The target was the transcriptional regulator in the ATPase CF(0) region from Streptococcus equi.

Target sequence: MAFFDYSQALKVGQIDIKNARLKAGKTQKELAKLIGVTKQTIINYEKGTTEPSWDRLQEIATALNVDIDTLFPYNILGEKKRL

Starting binder: SRRRFSYRRIKRIIEELRRQGITDRDELRDEARRRLEREFPGVLRRTPSELYDELEEEARRSGSLSELEEFLNFLFQAFPYPAIALMAYGARRQ

Modelled complex:
């Protein structure tokens, strides 16, 4: 079962830390403090210029009190999730 | 270090945990995560780009990128979001 090819991965693998952070009511500085990084690192994660590790994504999700899948705006079928 | 980071080893770890009767997804994830950190210290602190590059090197060294794709599909069925991140990085390189 080839449920997932590279073109689908580009869509489904998008992360949206900014939207999740804003919904949690946190500033970039606050999120940075919660996970032990600089504000610039959060800025870079949100711009996509620095890639977070798996542990870092989980720490972000925990800090925002959401499941890690909330950081992915598309589901595994490629459909945009409801807000 | 004990063992070389390897998609074949990761697959065997997941298969062994399932064989031990760990069927709940959250339990499987937590135990796989503990096992991976024990056997490959620091692996979960790497980015998807770094991990993909190492897995691709193993596939090239063993002679099969199709084997890497089979592993990524296996991982997708067990843990979709780690697999998606790895595959997305591979797609950007094409």
């Amino acid at each position: 079962m080839a449920f997932f090819d590279y073109s689908q991965a580009l869509k489904v693998g998008q992360i949206d830390i900014k939207n999740a952070r804003l919904k949690a009511g946190k500033t970039q500085k606050e999120l940075a403090k919660l996970i032990g990084v600089t504000k610039q690192t959060i800025i870079n994660y949100e711009k996509g210029t620095t890639e977070p590790s798996w542990d870092r994504l989980q720490e972000i999700a925990t800090a925002l009190n959401v499941d890690i899948d909330t950081l992915f705006p598309y589901n595994i079928l490629g459909e945009k999730k409801r807000l | 270090s004990r063992r070389r980071f390897s998609y074949r080893r990761i697959k065997r770890i997941i298969e062994e945990l399932r064989r031990q009767g760990i069927t709940d997804r959250d339990e499987l994830r937590d135990e796989a995560r503990r096992r991976l950190e024990r056997e490959f210290p620091g692996v979960l602190r790497r980015t998807p780009s770094e991990l993909y590059d190492e897995l691709e090197e193993e596939a090239r060294r063993s002679g099969s990128l199709s084997e890497l794709e089979e592993f990524l599909n296996f991982l997708f069925q067990a843990f979709p979001y780690p697999a998606i991140a790895l595959m997305a990085y591979g797609a950007r390189r094409q």

All structures and binding effects here were predicted from computer models, not measured.

The first mutant was T47V+P82L. The binder's loop residue T47 had hydrogen-bonded to target E51, while P82, in its fifth helix, rested against target W54. Introducing the pair gave a large decline in predicted binding. The complex could not be modelled reliably. Valine lacks threonine's hydroxyl, which may have mattered, but the swaps were not separated.

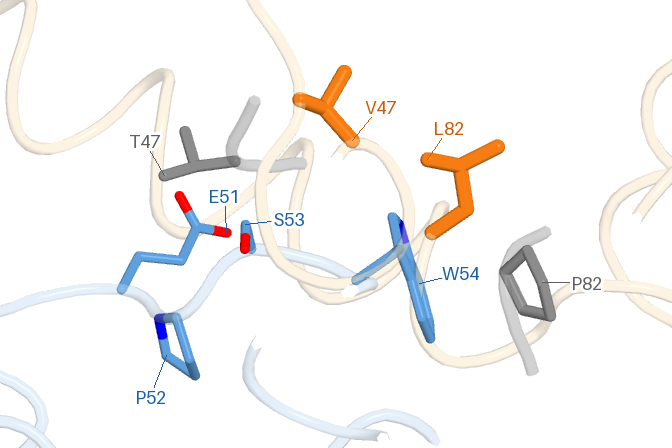
T47V+P82L overlaid on the earlier pose near target E51 and W54, with old side chains gray, new ones orange and target residues blue. Each close-up shows one of several predicted models, with close polar atoms joined by dashes; the text follows the consensus of the predictions, so the two can differ.

Next, S49I+M87P was examined. Binder S49 had hydrogen-bonded to target E51, and M87 had lain against target F4 and Y6. Predicted binding was diminished, and the binder's placement became uncertain. Isoleucine offers no side-chain hydrogen bond and proline disrupts helices, so either could have been responsible.

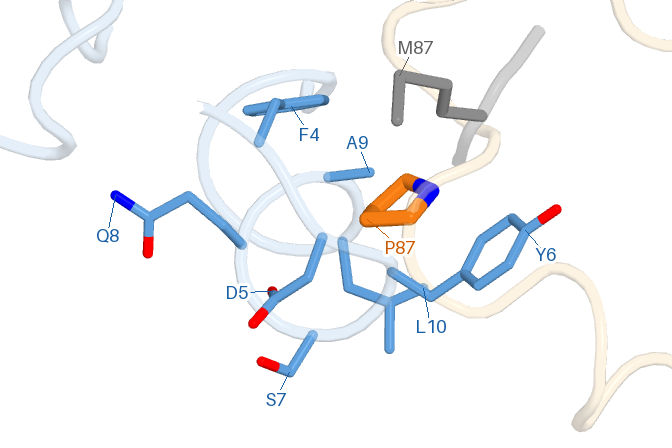
M87P overlaid on the earlier pose near target F4 and Y6.

Binder P80, in the fifth helix, had only grazed target I76, and the terminal Q94 had no lasting contact. With P80I+Q94A, binding was likely to be poorer. No dependable pose emerged, which those sparse contacts did not explain.

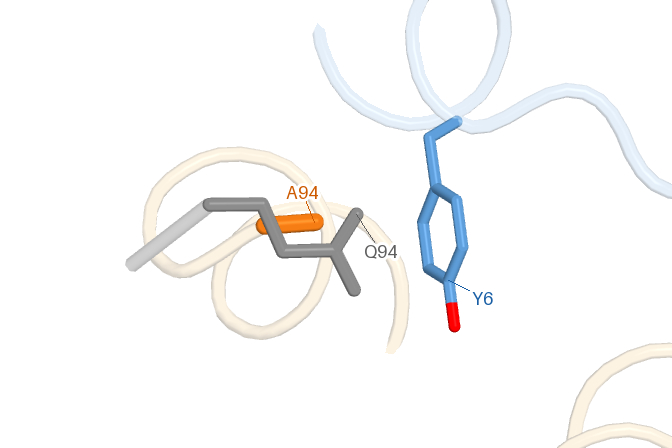
Q94A beside target Y6.

L44F+P82L changed a binder loop leucine, which touched target D55 and shared a backbone hydrogen bond with it, and the proline against target W54. The result was an improvement in predicted binding. F44 kept the backbone bond and joined L82 against W54, while binder R46 gained a backbone bond to W54 and A88 reached target G13. Two hydrophobic side chains plausibly covered the tryptophan better. This mutant became the template, the design on which further swaps were made.

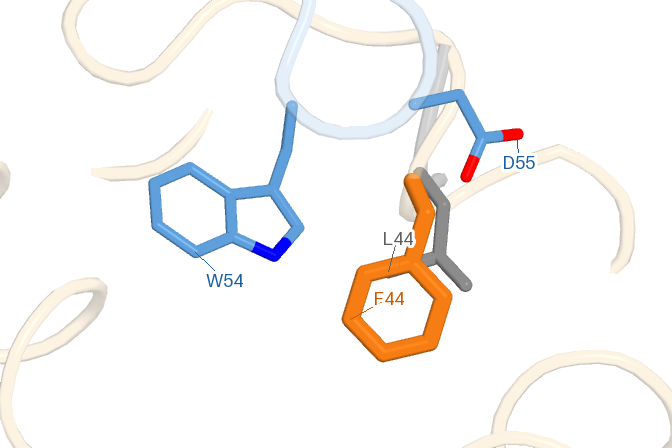
L44F with target W54 and D55.

F44I+P48E+A85M altered three binder residues: F44 against target W54, P48 against target E51, and A85, which brushed W54. Predicted binding was greatly diminished, with no trustworthy pose. Removing the aromatic ring and placing a negative charge beside E51 were both plausible causes.

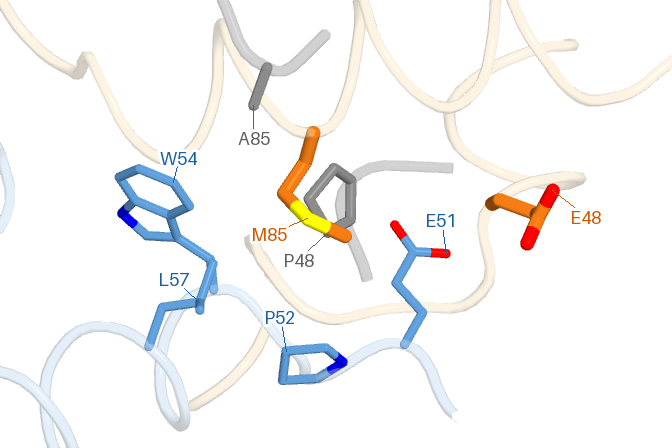
P48E+A85M overlaid on the earlier pose near target E51 and W54.

Binder R46 had bonded through its backbone to target W54, S49 had bonded to target E51, and R92 had leaned on target L10. If R46L+S49G+R92A was made, binding was expected to be poorer. The docking was uncertain. Glycine removed a hydroxyl and alanine most of a long side chain, perhaps loosening two separate patches.

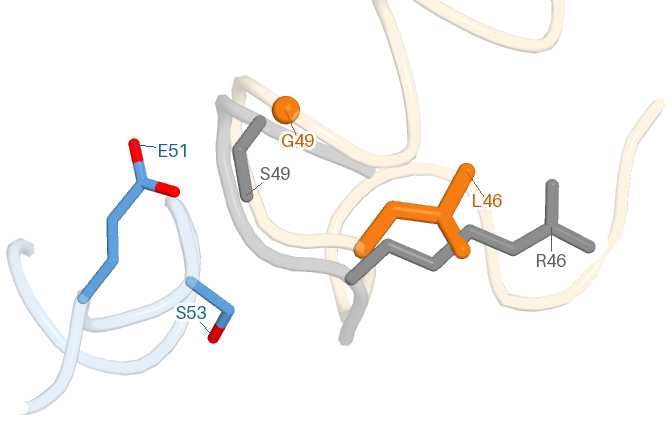
R46L+S49G near target E51 and S53.

F44H+Q77R again changed the binder's phenylalanine against target W54, along with a fourth-helix glutamine that lacked steady contact. These swaps brought a steep decline in predicted binding, and the model could not settle on a pose. Histidine is aromatic but smaller and more polar, so it may have covered W54 poorly.

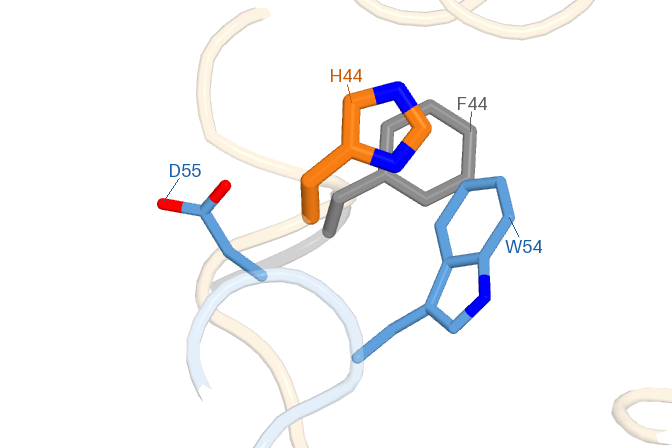
F44H with target W54 and D55.

M87F+A91F was examined in the binder's fifth helix, where M87 met target F4 and Y6, and A91 met target Y6 and L10. Predicted binding was sharply diminished, leaving no reliable arrangement. The patch was hydrophobic, but two rigid rings one helical turn apart may have overcrowded it.

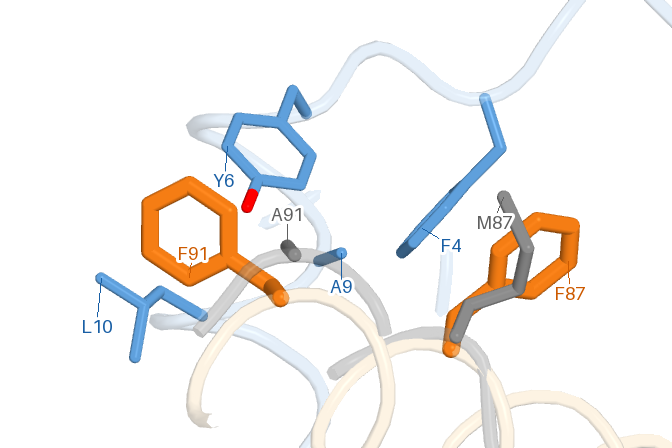
M87F+A91F among target F4, Y6, A9 and L10.

S49I+E69D changed the binder's serine bonded to target E51 and a fourth-helix glutamate touching target Y6. Binding was likely to be far poorer, and the pose was unresolved. All three mutants lacking the S49 hydroxyl had now lost ground, suggesting that it mattered, although it was never removed alone.

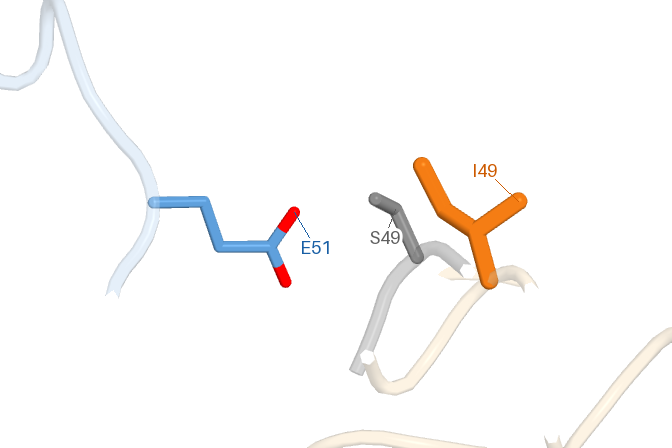
S49I beside target E51.

R33Y+A78V+A91I followed. Binder R33, in the second helix, had formed a salt bridge with target D55; A78 had no steady contact, and A91 touched target Y6 and L10. Introducing them gave an improvement in predicted binding, and a new template. Y33 hydrogen-bonded to D55, V78 stayed out of contact, and I91 kept both neighbours, while binder A88 shifted from target G13 to L10. Isoleucine may have filled the hydrophobic patch better, though the credit was shared.

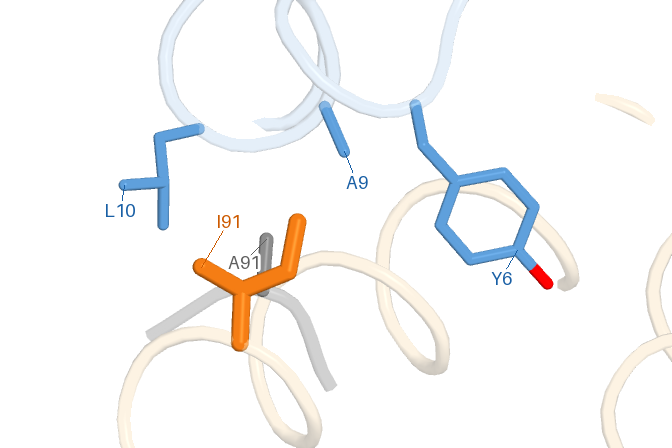
A91I with target Y6, A9 and L10.

R45V+L72I+L82M was examined next. Binder R45 had rested on target D55, L72 had skimmed target Y6, and L82 had pressed against target W54. Predicted binding was greatly diminished. V45 only brushed target S53 and D55, I72 lost contact, and M82 stayed on W54. Binder Y81 left W54 and bonded to target K81 and the Y74 backbone, and binder R29 gained a salt bridge to target D67. These gains apparently could not offset weaker packing around W54 and D55.

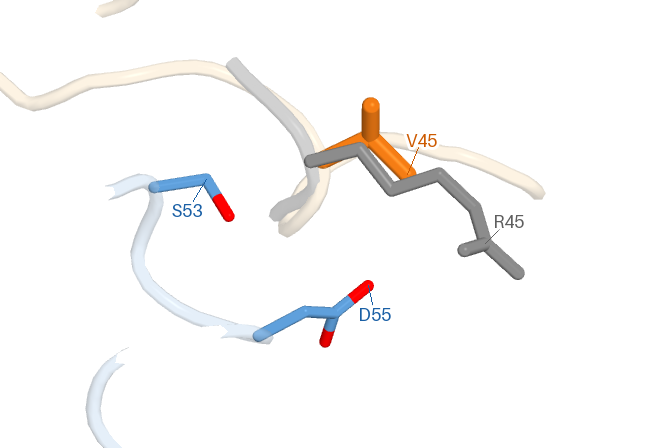
R45V near target S53 and D55.

Binder P48 had touched target E51, I84 had nestled among target F4, A9 and V12, and M87 had covered target F4 and Y6. With P48A+I84K+M87I, binding was expected to be much poorer. No convincing pose was found. Burying lysine's charge among nonpolar residues was the likeliest cost.

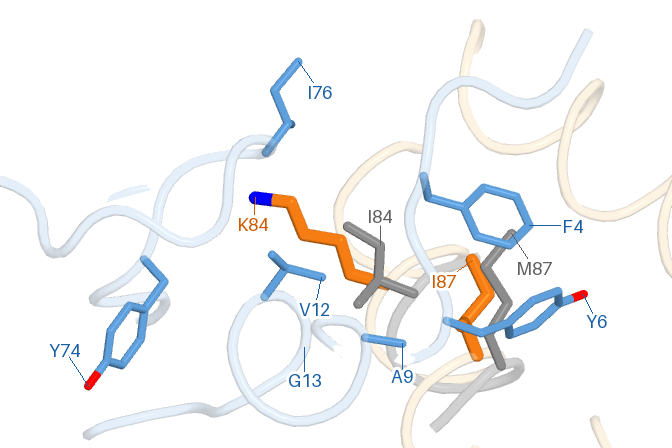
I84K+M87I near target F4, Y6, A9 and V12.

E31R+F79I changed binder residues in the second helix and a loop, neither in steady contact with the target. The result was a decline in predicted binding. The new residues made no lasting contact either, but binder Y33 lost its hydrogen bond to target D55, suggesting an indirect shift.

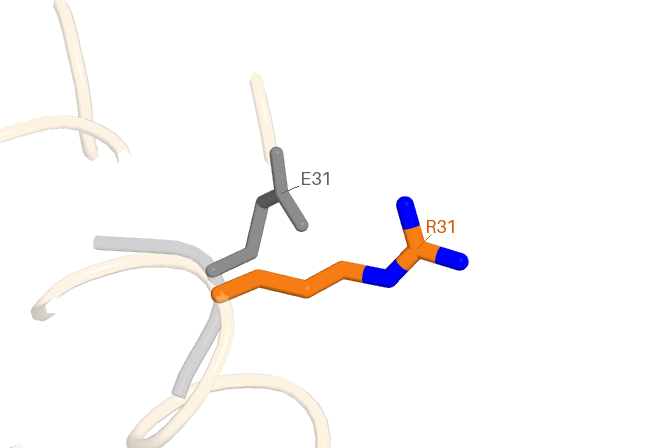
E31R, with no target residue close enough to draw.

Then F44E+E69Q+N73D was examined. Binder F44 had lain on target W54 and made backbone bonds to W54 and D55, while E69 and N73 had grazed target Y6. Predicted binding was severely diminished, and the placement was unreliable. Glutamate would cover tryptophan poorly and could repel D55. Like the isoleucine and histidine mutants, this one suggested a preference for a large nonpolar ring.

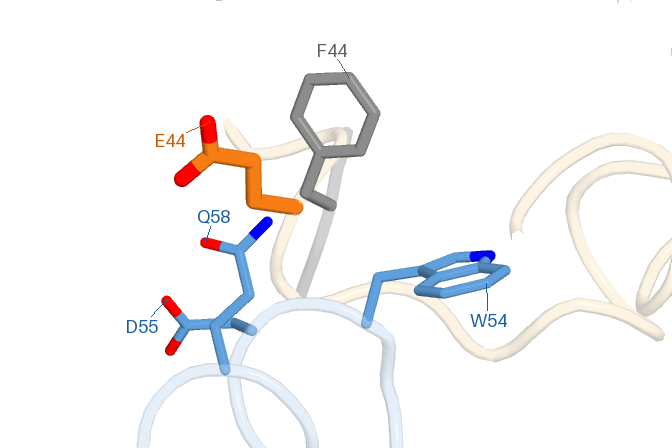
F44E near target W54, D55 and Q58.

Y7S+L51I+L65E involved the binder's first, third and fourth helices, at positions without steady target contact. If these swaps were made, binding was likely to be better, and this mutant became the template. The new residues also stayed off the interface, but binder F76 reached target M1, and binder Y81 gained contact with target V12 and a hydrogen bond to the Y74 backbone. The helices may have settled differently.

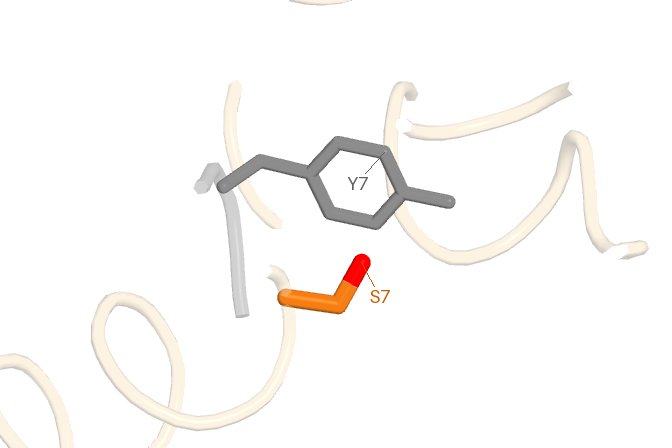
Y7S, with the old binder overlaid on the new pose and no target residue close enough to draw.

Y81L+A88H changed two fifth-helix residues. Binder Y81 had touched target V12, D69 and F72 and hydrogen-bonded to target K81 and the Y74 backbone; A88 sat against target A9 and L10. Introducing the pair gave no real shift in predicted binding, so the template stayed. L81 touched target I68, D69 and F72 without those bonds, while H88 bonded to the A9 and L10 backbone and reached G13 and Q14. Other contacts came and went, including the loss of binder T47's bond to target E51. Gains and losses seemed to cancel.

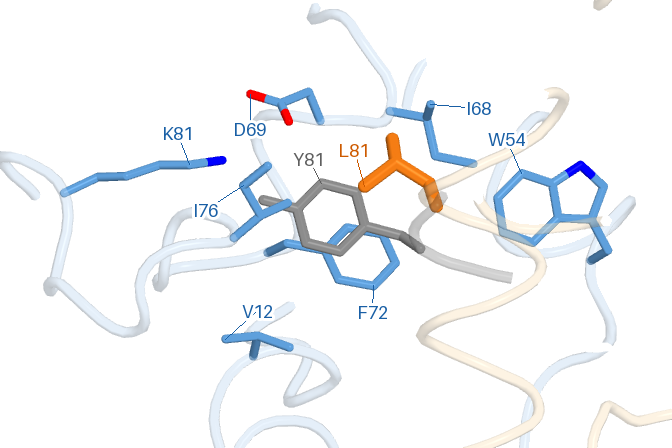
Y81L among target V12, I68, D69, F72 and K81.

Y33D+T47S+L82M was examined at three binder contacts: Y33 bonded to target D55, T47 bonded to and touched target E51, and L82 met target W54. Predicted binding was greatly diminished, with no credible pose. Aspartate facing D55 probably brought repulsion, though serine's missing methyl group or methionine's flexibility could have contributed.

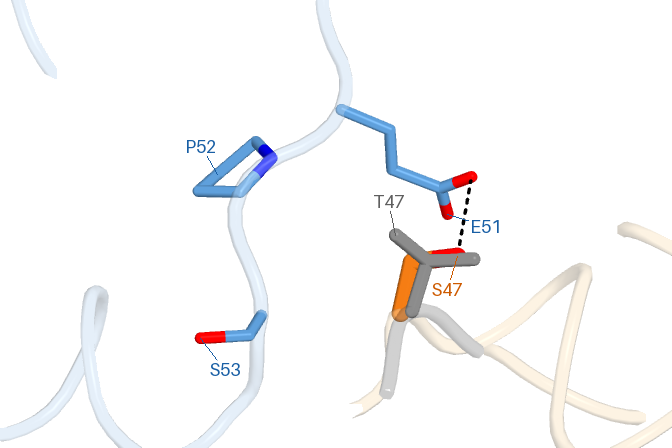
T47S beside target E51, P52 and S53.

Binder S62 and E69, in the third and fourth helices, had no steady target contact in this template. With S62R+E69G, binding was expected to be better, and both swaps were kept. Neither new residue engaged the target, and the contacts did not explain the gain.

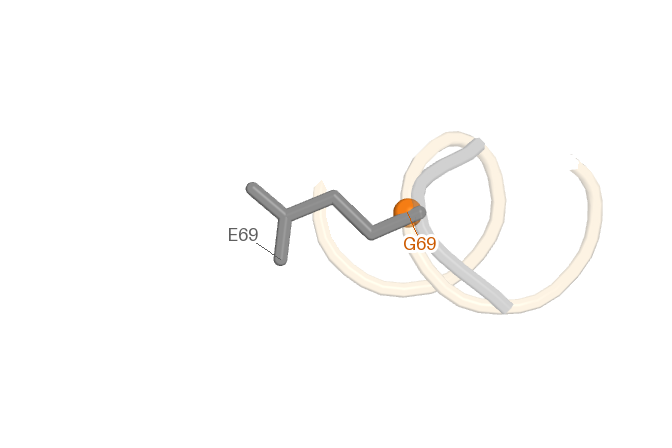
E69G, with no target residue close enough to draw.

F5L+Q77L+F79I changed binder F5 and Q77, which lacked steady contact, and F79, which brushed target W54. Introducing them gave a large decline in predicted binding and an indeterminate pose. Both mutants containing F79I had fared worse, so that ring may have supported the binder's own structure.

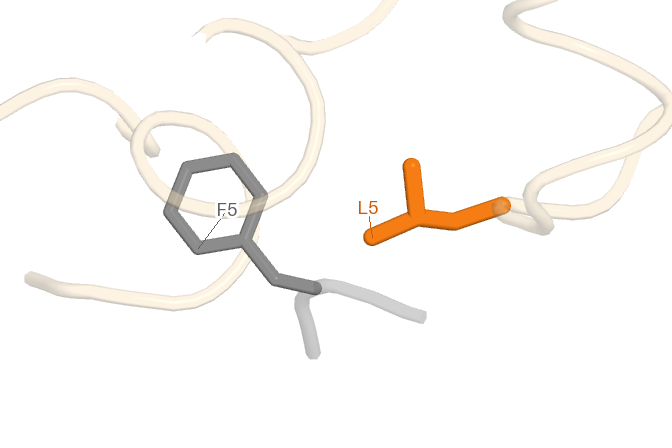
F5L overlaid on the earlier pose, with no target residue close enough to draw.

The best design was therefore the template carrying Y7S+R33Y+L44F+L51I+S62R+L65E+E69G+A78V+P82L+A91I. Its interface was modelled confidently, and its predicted binding was far better than the starting binder's.

Final binder: SRRRFSSRRIKRIIEELRRQGITDRDELRDEAYRRLEREFPGVFRRTPSEIYDELEEEARRRGSESELGEFLNFLFQVFPYLAIALMAYGIRRQ

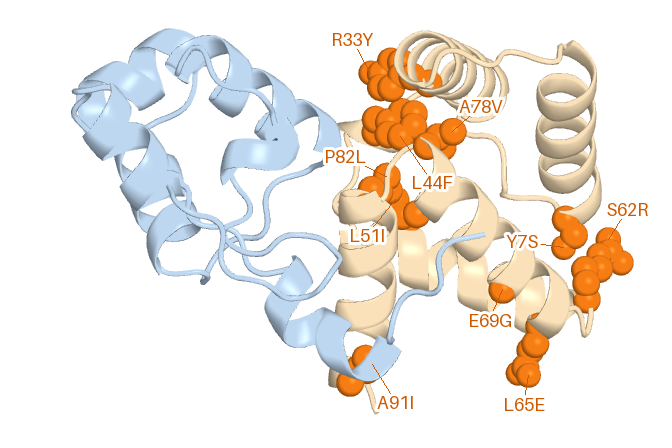
The final complex, with the target pale blue, the binder pale orange and side chains changed from the start as orange spheres.

The predictions favored covering two hydrophobic areas of the target. Target F4, Y6, A9, V12 and L10 took the binder's F76, I84, M87, A88, I91 and the long side chain of R92. Target W54 took the aromatic F44 and aliphatic L82, helped by binder Y81, which also reached target F72 and I76, although leucine there was tolerated alongside A88H.

The target's acidic residues favored hydrogen-bond donors: binder T47 and S49 for E51, with P48 packed alongside, and Y33 for D55, with R45 nearby. The backbone of binder F44 also bonded to target W54 and D55.

Because swaps always came in groups, individual preferences remained inferences. Overall, the predictions argued against acidic side chains facing E51 or D55, removing the hydroxyls at binder 47 and 49, smaller or more polar replacements for F44, and buried charge, proline or paired bulky rings within the fifth helix's contact face.